# Antibody changes at a strand surface of a Rhizobium KTSC protein

The antibody Fv covered a patch of strands and adjoining loops on a KTSC domain-containing protein from Rhizobium, a surface mixing aromatic, aliphatic and charged side chains. All structures and binding outcomes here were predicted computationally rather than measured.

Target: MALIGFKNTHNQEVYVNPAQILYVMPFEEGVTIVTFAVLGSAGQPHTIYVRGGIEQVRQRLGAKA

Starting design: VH: EVQLQQSGAEVVRSGASVKLSCTASGFTITDYVLHWVKQRPEKGLEWIGWIILFGLKMYVPKFQGKATMTADTSSNTAYLQLSSLTSEDTAVYYCNARNHRSKRKFDYWGQGTLVTVSA VL: DIVMTQSQKFMSTSVGDRVSITCKASQNIDSVLAWYQQKPGQSPKLMIYSASNRYTGVPDRFTGSGSGTDFTLTISNMQSEDLADYFCQQSYGLIYTFGAGTKLELK

Predicted structure:
């Protein structure tokens, strides 16, 4: 199982396990929201913001699913 | 016709709370990112935060604890509640709907709501 | 926070002039920069997004340029209806910030 690398909105590298993703959705210019199938500390789904448009992110995630 | 209609001007006492509304017509708020912006003449425009339906929110740190954003899909309305009001909260508050699409940018603003905080 | 600096608060101009308004970011924001116009008593209106793209309905005389940290809004053949405040705004970070604005006034 391969992790997929992205940059977050602070330009830090983050590696994502695509099997744990609940959904992705577009945010605004050049940013995609990635939501995981786990809850954060406040009981809401854990989310991160990655650089890349929704289609680019989807293709990268689908290539390694 | 696309429209964001904001609630009317408010005069409220220091220490109280106020809840502002922003109702969309001509589009569905769940398809957009809803932003709130504060404007004072000498301080310019300050971003408060944004909300996406499904409960995802981001507040600028100075507005955490001051502002609470919510939305109601059945009335197609977004809300901004301001708590523990002080004279610093006297401002015009705008709602702003944005959507990024590859071929069409959407950026629409409400007319603004003046909040005046009295002693 | 990413600070957006508009060095000129006021600019005096005449109808027909070419006007250039500048905006500097405190760090690289690529081209994720918008220009807004605001007239008294009105909400802001988007003029330029992604540094150089005109929003729907914006006249050809408005041109945005720049990338990285230095950005310019140019109004060619200035018209009386172009008298307004102009703000740059970045959305590169999750916390959006505006410049302090540049007000165009008639001489």
């Amino acid at each position: 199982m391969a992790l997929i690398g992205f940059k977050n909105t602070h330009n830090q590298e983050v590696y994502v396990n695509p099997a744990q993703i609940l959904y992705v959705m577009p945010f605004e210019e050049g940013v995609t929201i990635v939501t995981f199938a786990v809850l954060g500390s406040a009981g809401q789904p854990h989310t991160i913001y990655v650089r890349g448009g929704i289609e680019q992110v989807r293709q990268r995630l689908g290539a390694k699913a | 016709e696309v429209q964001l209609q904001q609630s009317g001007a408010e005069v409220v006492r220091s220490g109280a709370s106020v809840k502002l509304s922003c109702t969309a017509s001509g589009f569905t708020i769940t398809d957009y990112v809803l932003h709130w912006v504060k404007q004072r003449p000498e301080k310019g425009l300050e971003w408060i935060g944004w909300i996406i339906l499904f409960g995802l929110k981001m507040y600028v740190p100075k507005f955490q604890g001051k502002a609470t954003m919510t939305a109601d899909t059945s009335s197609n309305t977004a809300y901004l509640q301001l708590s523990s009001l002080t004279s610093e909260d006297t401002a015009v508050y705008y709602c702003n709907a944005r959507n990024h699409r590859s071929k069409r940018k959407f950026d629409y603003w409400g007319q603004g709501t003046l909040v005046t905080v009295s002693a | 926070d990413i600070v957006m600096t508009q060095s000129q608060k006021f600019m005096s101009t005449s109808v027909g002039d070419r006007v250039s308004i500048t905006c500097k970011a405190s760090q690289n924001i690529d081209s994720v920069l918008a220009w807004y116009q605001q007239k008294p008593g009105q909400s802001p209106k988007l003029m330029i997004y992604s540094a150089s793209n005109r929003y729907t309905g914006v006249p050809d005389r408005f041109t945005g340029s720049g990338s990285g940290t230095d950005f310019t809004l140019t109004i060619s053949n200035m018209q009386s209806e172009d008298l307004a405040d102009y703000f740059c705004q970045q959305s590169y970070g999750l916390i959006y910030t505006f410049g302090a604005g540049t007000k165009l006034e008639l001489k």

Numbering is sequential along each chain, and antibody residues are marked VH or VL. Each mutant was compared with its parent, the best design up to that point, and its changes were kept only where stated.

## 1. VH 56 and 100, VL 92 and 94

Predicted affinity fell sharply on changing VH leucine 56 to isoleucine, VH histidine 100 to tyrosine, VL tyrosine 92 to threonine and VL leucine 94 to tyrosine. In the parent's CDR-L3, VL Tyr92 hydrogen-bonded to target Asn11 and Arg51, while VL Leu94 lay against target Thr9, Phe27 and Tyr49. VH Leu56 covered target Ile33 and Thr47, and VH His100 only grazed the surface. The mutant could not be placed reliably, so its contacts were unknown.

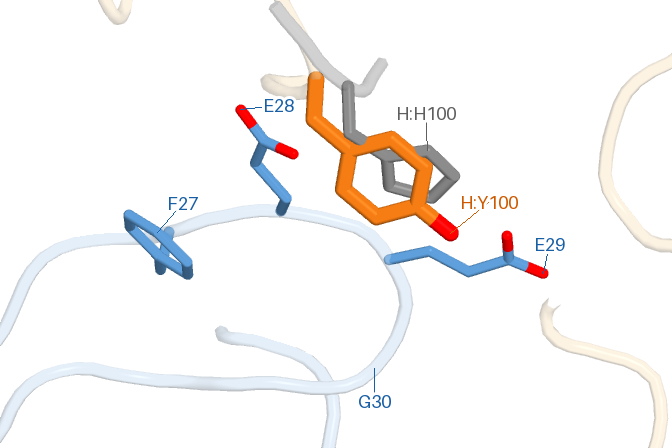
VH histidine 100 to tyrosine, overlaid on the parent's pose near target Phe27 and Glu28, with the old side chain gray, the new orange and the target blue. Throughout, dashed lines are the polar contacts of just the one model drawn; only those that persist from model to model count as bonds in the text.

## 2. VH 54 and 98, VL 94 and 96

This mutant combined VH phenylalanine 54 to tryptophan, VH arginine 98 to threonine, VL leucine 94 to asparagine and VL tyrosine 96 to glutamate, and ranked far worse. Target Glu28 had formed a salt bridge with VH Arg98 and a hydrogen bond with VL Tyr96. No dependable complex emerged, but removing a positive charge and adding a negative one beside that glutamate was plausibly unfavorable.

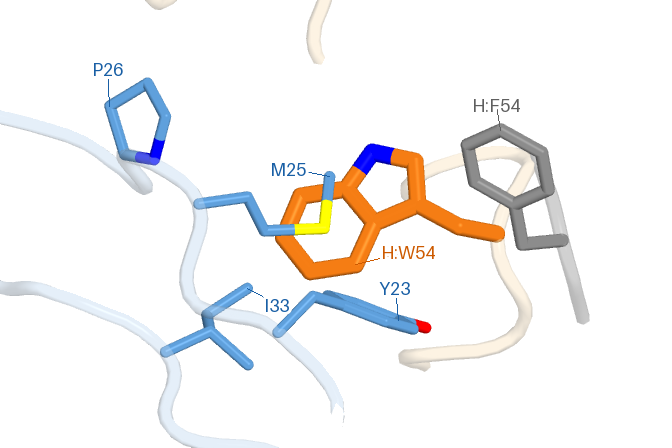
VH phenylalanine 54 to tryptophan, overlaid on the parent's pose near target Tyr23 and Met25.

## 3. VH 101

Changing VH arginine 101 to glycine was predicted to boost binding. The arginine, in CDR-H3, had no lasting target contact, whereas the glycine formed a main-chain hydrogen bond with the backbone of target Phe27. Glycine can adopt conformations that other residues cannot, which may have let the loop settle against the strand. This mutant became the parent.

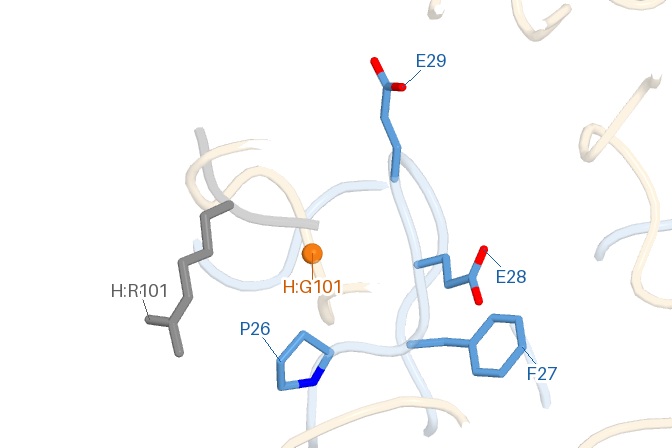
VH arginine 101 to glycine, with the old binder overlaid on the new pose near target Pro26 through Glu29.

## 4. VH 100, VL 91, 93 and 96

With VH histidine 100 to glutamine, VL serine 91 to arginine, VL glycine 93 to serine and VL tyrosine 96 to arginine, predicted affinity rose. VL Arg91 made a salt bridge to target Glu29 from a previously idle position, and VL Arg96 replaced the tyrosine's hydrogen bond to target Glu28 with a salt bridge. VH Gln100 kept the histidine's hydrogen bond to the target backbone at Pro26, though not at Phe27, and VL Ser93 made no stable contact.

Target Glu29 also gained a salt bridge from VH Lys105 and contact with VL Val32, while losing its bond to VL Ser50. Better charge pairing was the likely benefit, although no change was tested alone. All four were carried forward.

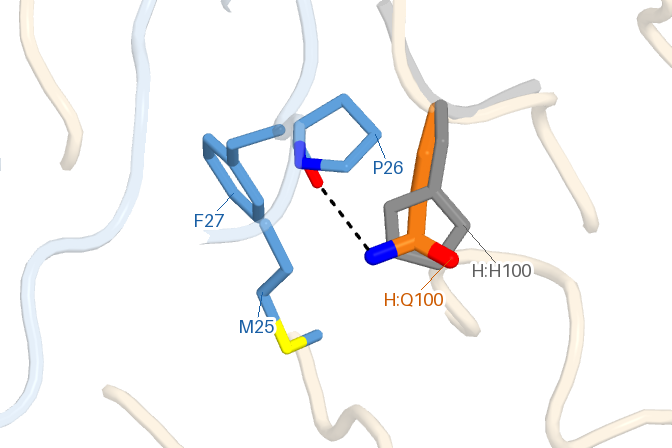
VH histidine 100 to glutamine beside target Met25, Pro26 and Phe27.

## 5. VH 52, 53 and 56, VL 94

VH isoleucine 52 to leucine, VH leucine 53 to isoleucine, VH leucine 56 to glutamine and VL leucine 94 to proline were together expected to reduce affinity greatly. The three CDR-H2 residues had covered target Met25, Phe27 and Ile33. The new pose was uncertain, but glutamine may have suited this nonpolar patch poorly, and proline may have distorted CDR-L3.

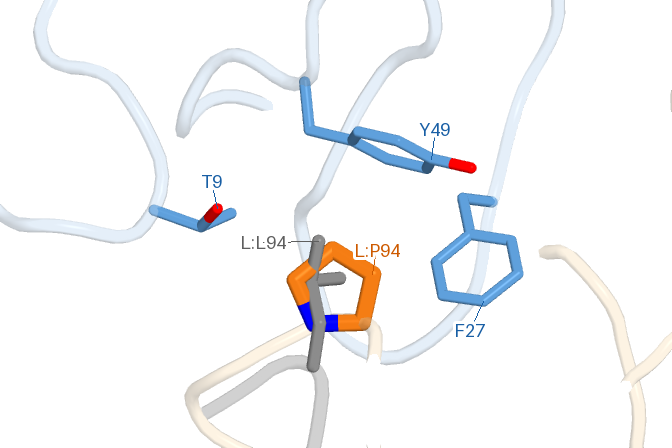
VL leucine 94 to proline beside target Thr9, Phe27 and Tyr49.

## 6. VH 50 and 98, VL 32 and 92

The mutant carrying VH tryptophan 50 to valine, VH arginine 98 to lysine, VL valine 32 to tyrosine and VL tyrosine 92 to serine ranked much worse. VH Trp50 had spanned target Phe27 and Tyr49, but valine reached only Phe27. VH Lys98 touched target Glu28 without the salt bridge, and VL Tyr32 no longer rested on target Glu29. VL Ser92 retained only the backbone hydrogen bond to target Arg51. Both aromatic and polar contacts had thinned.

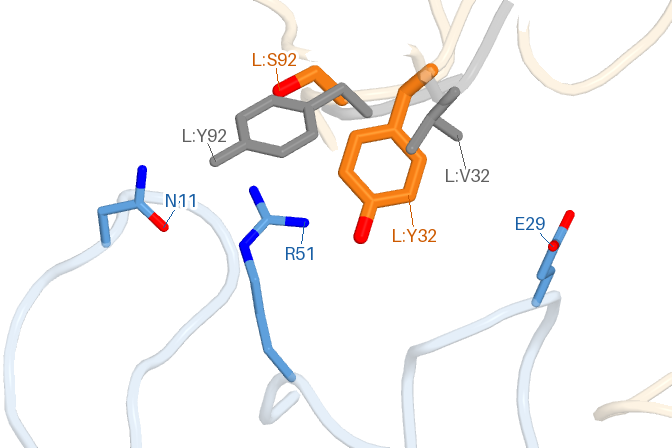
VL tyrosine 92 to serine and VL valine 32 to tyrosine near target Asn11, Glu29 and Arg51.

## 7. VH 50 and 98, VL 92 and 94

Changing VH tryptophan 50 to leucine, VH arginine 98 to aspartate, VL tyrosine 92 to threonine and VL leucine 94 to lysine was predicted to diminish binding severely. There was no trustworthy pose to inspect. Judging from the parent, aspartate could have repelled target Glu28, while lysine put a charge where leucine had met the target's aromatic rings.

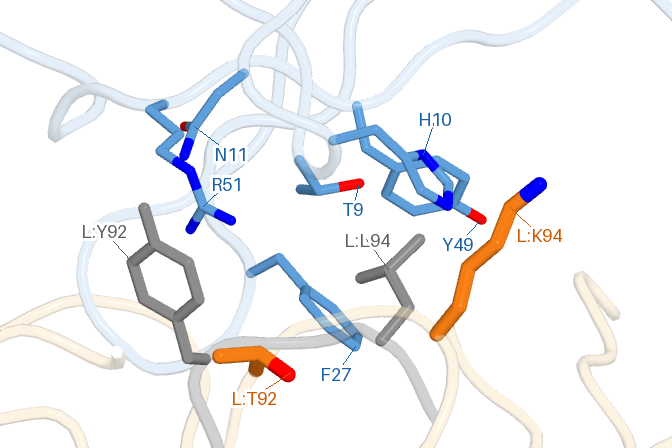
VL tyrosine 92 to threonine and VL leucine 94 to lysine, overlaid on the parent's pose near target Asn11, Phe27, Tyr49 and Arg51.

## 8. VH 54 and 101, VL 91 and 94

After VH phenylalanine 54 to tyrosine, VH glycine 101 to arginine, VL arginine 91 to lysine and VL leucine 94 to alanine, predicted affinity fell steeply. The binding geometry was unresolved. Restoring VH Arg101 undid an earlier gain and may have cost the backbone bond to target Phe27, while VL Ala94 offered much less nonpolar surface than leucine.

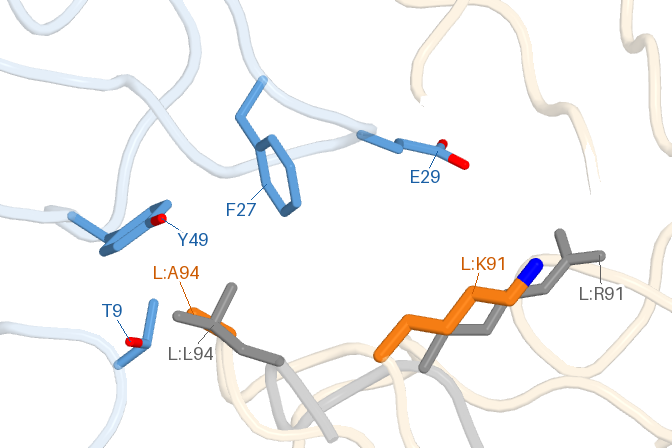
VL leucine 94 to alanine and VL arginine 91 to lysine near target Thr9, Phe27, Glu29 and Tyr49.

## 9. VH 34

VH leucine 34 to valine left predicted affinity essentially unchanged. Neither residue at this CDR-H1 position engaged the target consistently. VH Ile52 and VH Leu53 lost contact with target Met25, suggesting that those contacts contributed little.

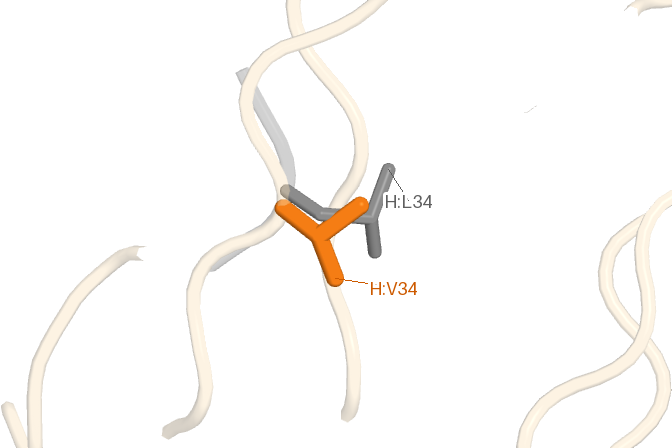
VH leucine 34 to valine, with no target residue close enough to draw.

## 10. VH 53, 54 and 99, VL 96

Combining VH leucine 53 to methionine, VH phenylalanine 54 to leucine, VH asparagine 99 to glycine and VL arginine 96 to valine gave a mutant that ranked far worse. CDR-H2 loosened from target Tyr23 and Met25, and VH position 99 stayed marginal. VL Val96 lost the salt bridge to target Glu28. Since Met25 contacts had already seemed dispensable, the missing charge was a plausible cause, though not an isolated one.

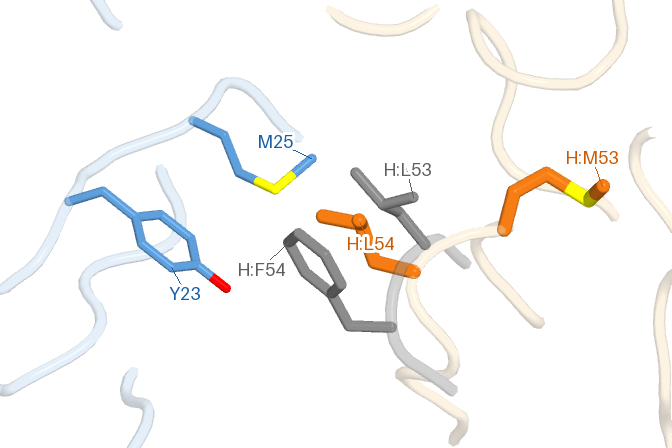
VH phenylalanine 54 to leucine and VH leucine 53 to methionine beside target Tyr23 and Met25.

## 11. VH 52 and 98, VL 91 and 94

VH isoleucine 52 to leucine, VH arginine 98 to lysine, VL arginine 91 to methionine and VL leucine 94 to phenylalanine were expected to reduce affinity substantially. The arginines had paired with target Glu28 and Glu29, respectively. Methionine cannot form a salt bridge, and phenylalanine may have crowded the target's rings, but no reliable pose confirmed either explanation.

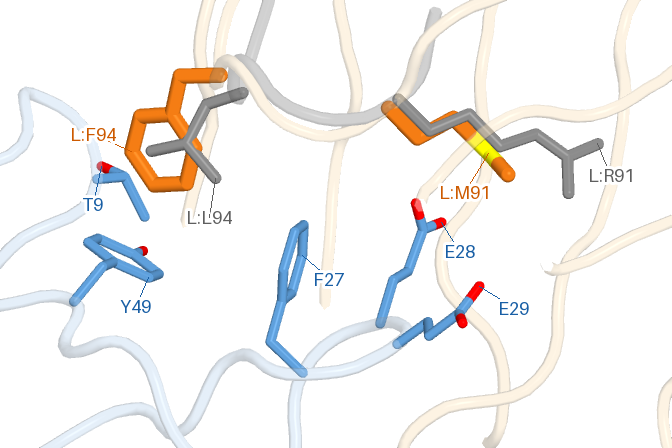
VL leucine 94 to phenylalanine and VL arginine 91 to methionine near target Phe27, Glu28, Glu29 and Tyr49.

## 12. VH 54

The single change of VH phenylalanine 54 to asparagine ranked about level with the parent. The ring had rested on target Tyr23, whereas asparagine only skimmed Tyr23 and Met25, and neighboring CDR-H2 contacts with Met25 disappeared. This part of the site apparently needed no close hydrophobic cover. The parent was retained.

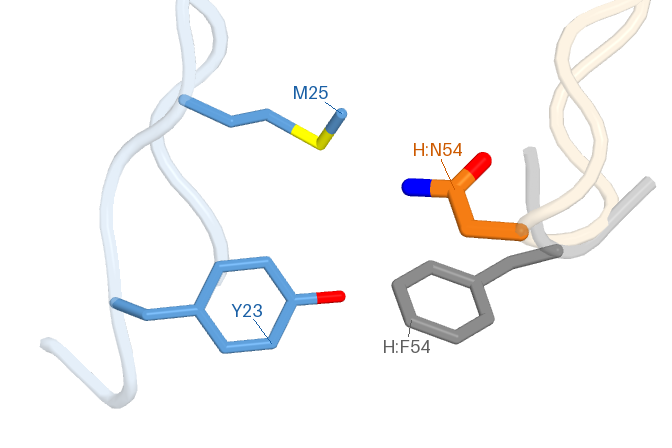
VH phenylalanine 54 to asparagine beside target Tyr23 and Met25.

## 13. VH 52 and 101, VL 92 and 94

With VH isoleucine 52 to valine, VH glycine 101 to lysine, VL tyrosine 92 to isoleucine and VL leucine 94 to tyrosine, binding was predicted to diminish markedly. No convincing placement was found. The changes removed the glycine that bonded to target Phe27 and the tyrosine that bonded to target Asn11, and enlarged VL position 94; any of these could have contributed.

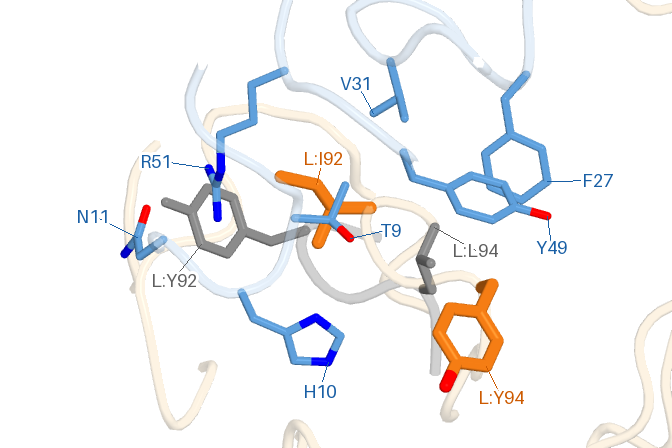
VL tyrosine 92 to isoleucine and VL leucine 94 to tyrosine near target Asn11, Phe27, Tyr49 and Arg51.

## 14. VH 29, 54, 99 and 106

Four VH changes, isoleucine 29 to leucine, phenylalanine 54 to asparagine, asparagine 99 to serine and phenylalanine 106 to lysine, were expected to enhance affinity. None of the new side chains did more than brush the target, so their own contacts did not explain the gain. Nearby salt bridges rearranged: VL Arg91 and VL Arg96 each now reached both target Glu28 and Glu29, while the bridge from VH Arg98 shifted to Glu29. The benefit may therefore have been indirect. This mutant became the parent.

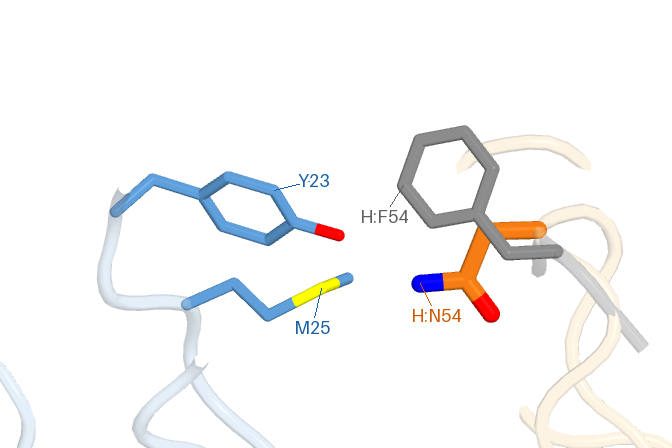
VH phenylalanine 54 to asparagine near target Tyr23 and Met25.

## 15. VH 31, 52, 104 and 105

On changing VH aspartate 31 to serine, VH isoleucine 52 to leucine, VH arginine 104 to lysine and VH lysine 105 to leucine, predicted affinity held steady. VH positions 31 and 104 had no persistent contact before or after. VH Leu52 eased away from target Phe27, and VH Leu105 lost the salt bridge to target Glu29, perhaps tolerably because several arginines already served that glutamate.

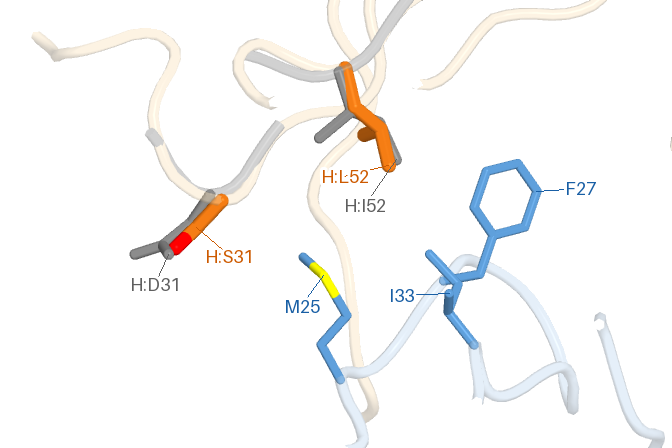
VH isoleucine 52 to leucine and VH aspartate 31 to serine, with target Met25, Phe27 and Ile33.

## 16. VH 50

VH tryptophan 50 to methionine, on its own, ranked far worse. Methionine still touched target Phe27 and Tyr49, so the contact partners alone did not explain the drop. Tryptophan's broad, rigid ring probably fitted this aromatic pair in a way that a slender, flexible chain could not.

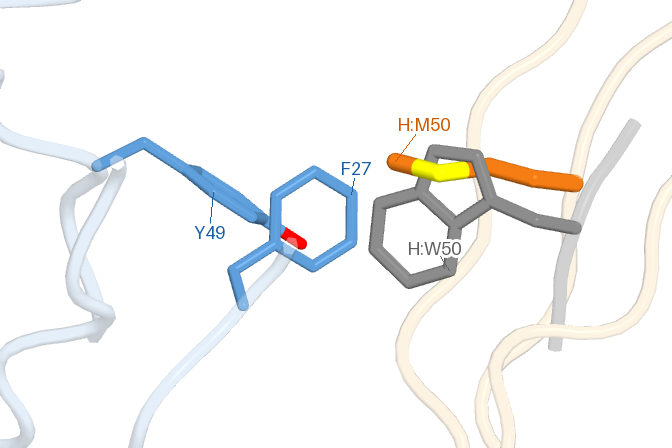
VH tryptophan 50 to methionine beside target Phe27 and Tyr49.

## 17. VH 56 and 98, VL 32 and 96

With VH leucine 56 to phenylalanine, VH arginine 98 to asparagine, VL valine 32 to leucine and VL arginine 96 to leucine, predicted affinity fell a long way. VH Phe56 still covered target Ile33 and Thr47, but VL Leu32 only grazed target Glu29. Both arginines' salt bridges vanished, and a hydrogen bond from VH Asn98 to target Glu28 was probably a poor substitute.

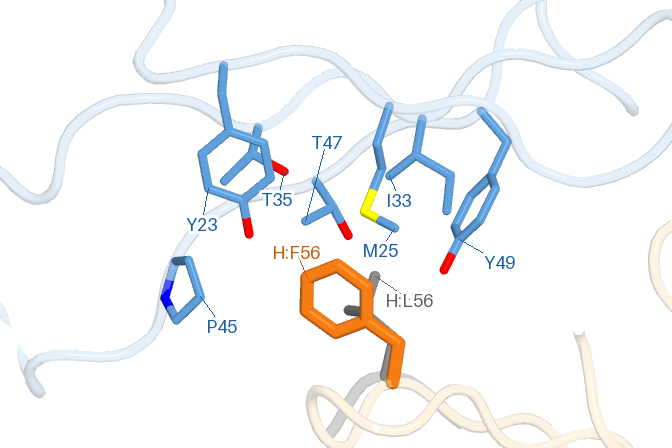
VH leucine 56 to phenylalanine near target Ile33, Thr47 and Tyr49.

## The best design and what the predictions favored

Mutant 14 was the best overall, ranking far better than the start, with a confidently predicted interface. It had acquired Leu29, Asn54, Ser99, Gln100, Gly101 and Lys106 in VH, and Arg91, Ser93 and Arg96 in VL.

Final design: VH: EVQLQQSGAEVVRSGASVKLSCTASGFTLTDYVLHWVKQRPEKGLEWIGWIILNGLKMYVPKFQGKATMTADTSSNTAYLQLSSLTSEDTAVYYCNARSQGSKRKKDYWGQGTLVTVSA VL: DIVMTQSQKFMSTSVGDRVSITCKASQNIDSVLAWYQQKPGQSPKLMIYSASNRYTGVPDRFTGSGSGTDFTLTISNMQSEDLADYFCQQRYSLIRTFGAGTKLELK

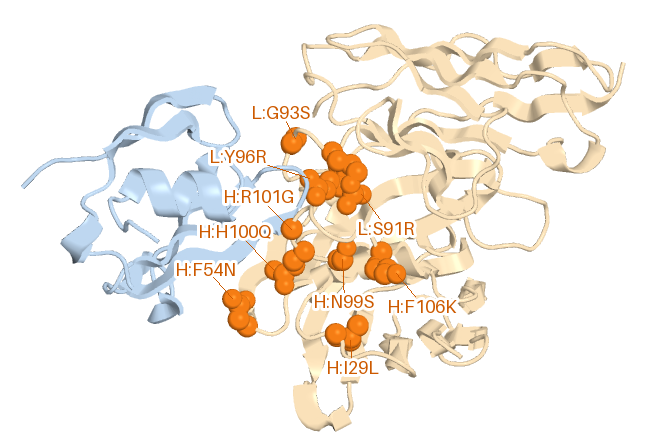
The final complex, with the target pale blue, the binder pale orange and side chains that differ from the start as orange spheres.

The predictions favored a large aromatic residue against target Phe27 and Tyr49, and a loop able to bond to the backbone of Phe27. VH Trp50 and VH Gly101 filled these roles, each supported by a single-change mutant. Around target Glu28 and Glu29, they favored positive charge from VH Arg98, VL Arg91 and VL Arg96, alongside a hydrogen bond from VH His35. Aliphatic VL Leu94 met the target's aromatic pair, and VL Tyr92 combined hydrogen bonding with packing at target Asn11 and Arg51. Every mutant that replaced one of those arginines, VL Leu94 or VL Tyr92 ranked far worse, though always with other changes present.

Contacts with target Tyr23 and Met25, and the salt bridge from VH Lys105, appeared optional. The predictions argued against shrinking VH Trp50, putting a long side chain at VH position 101, disturbing VL Tyr92 and VL Leu94, or replacing the arginines beside the target's glutamates with neutral or acidic residues.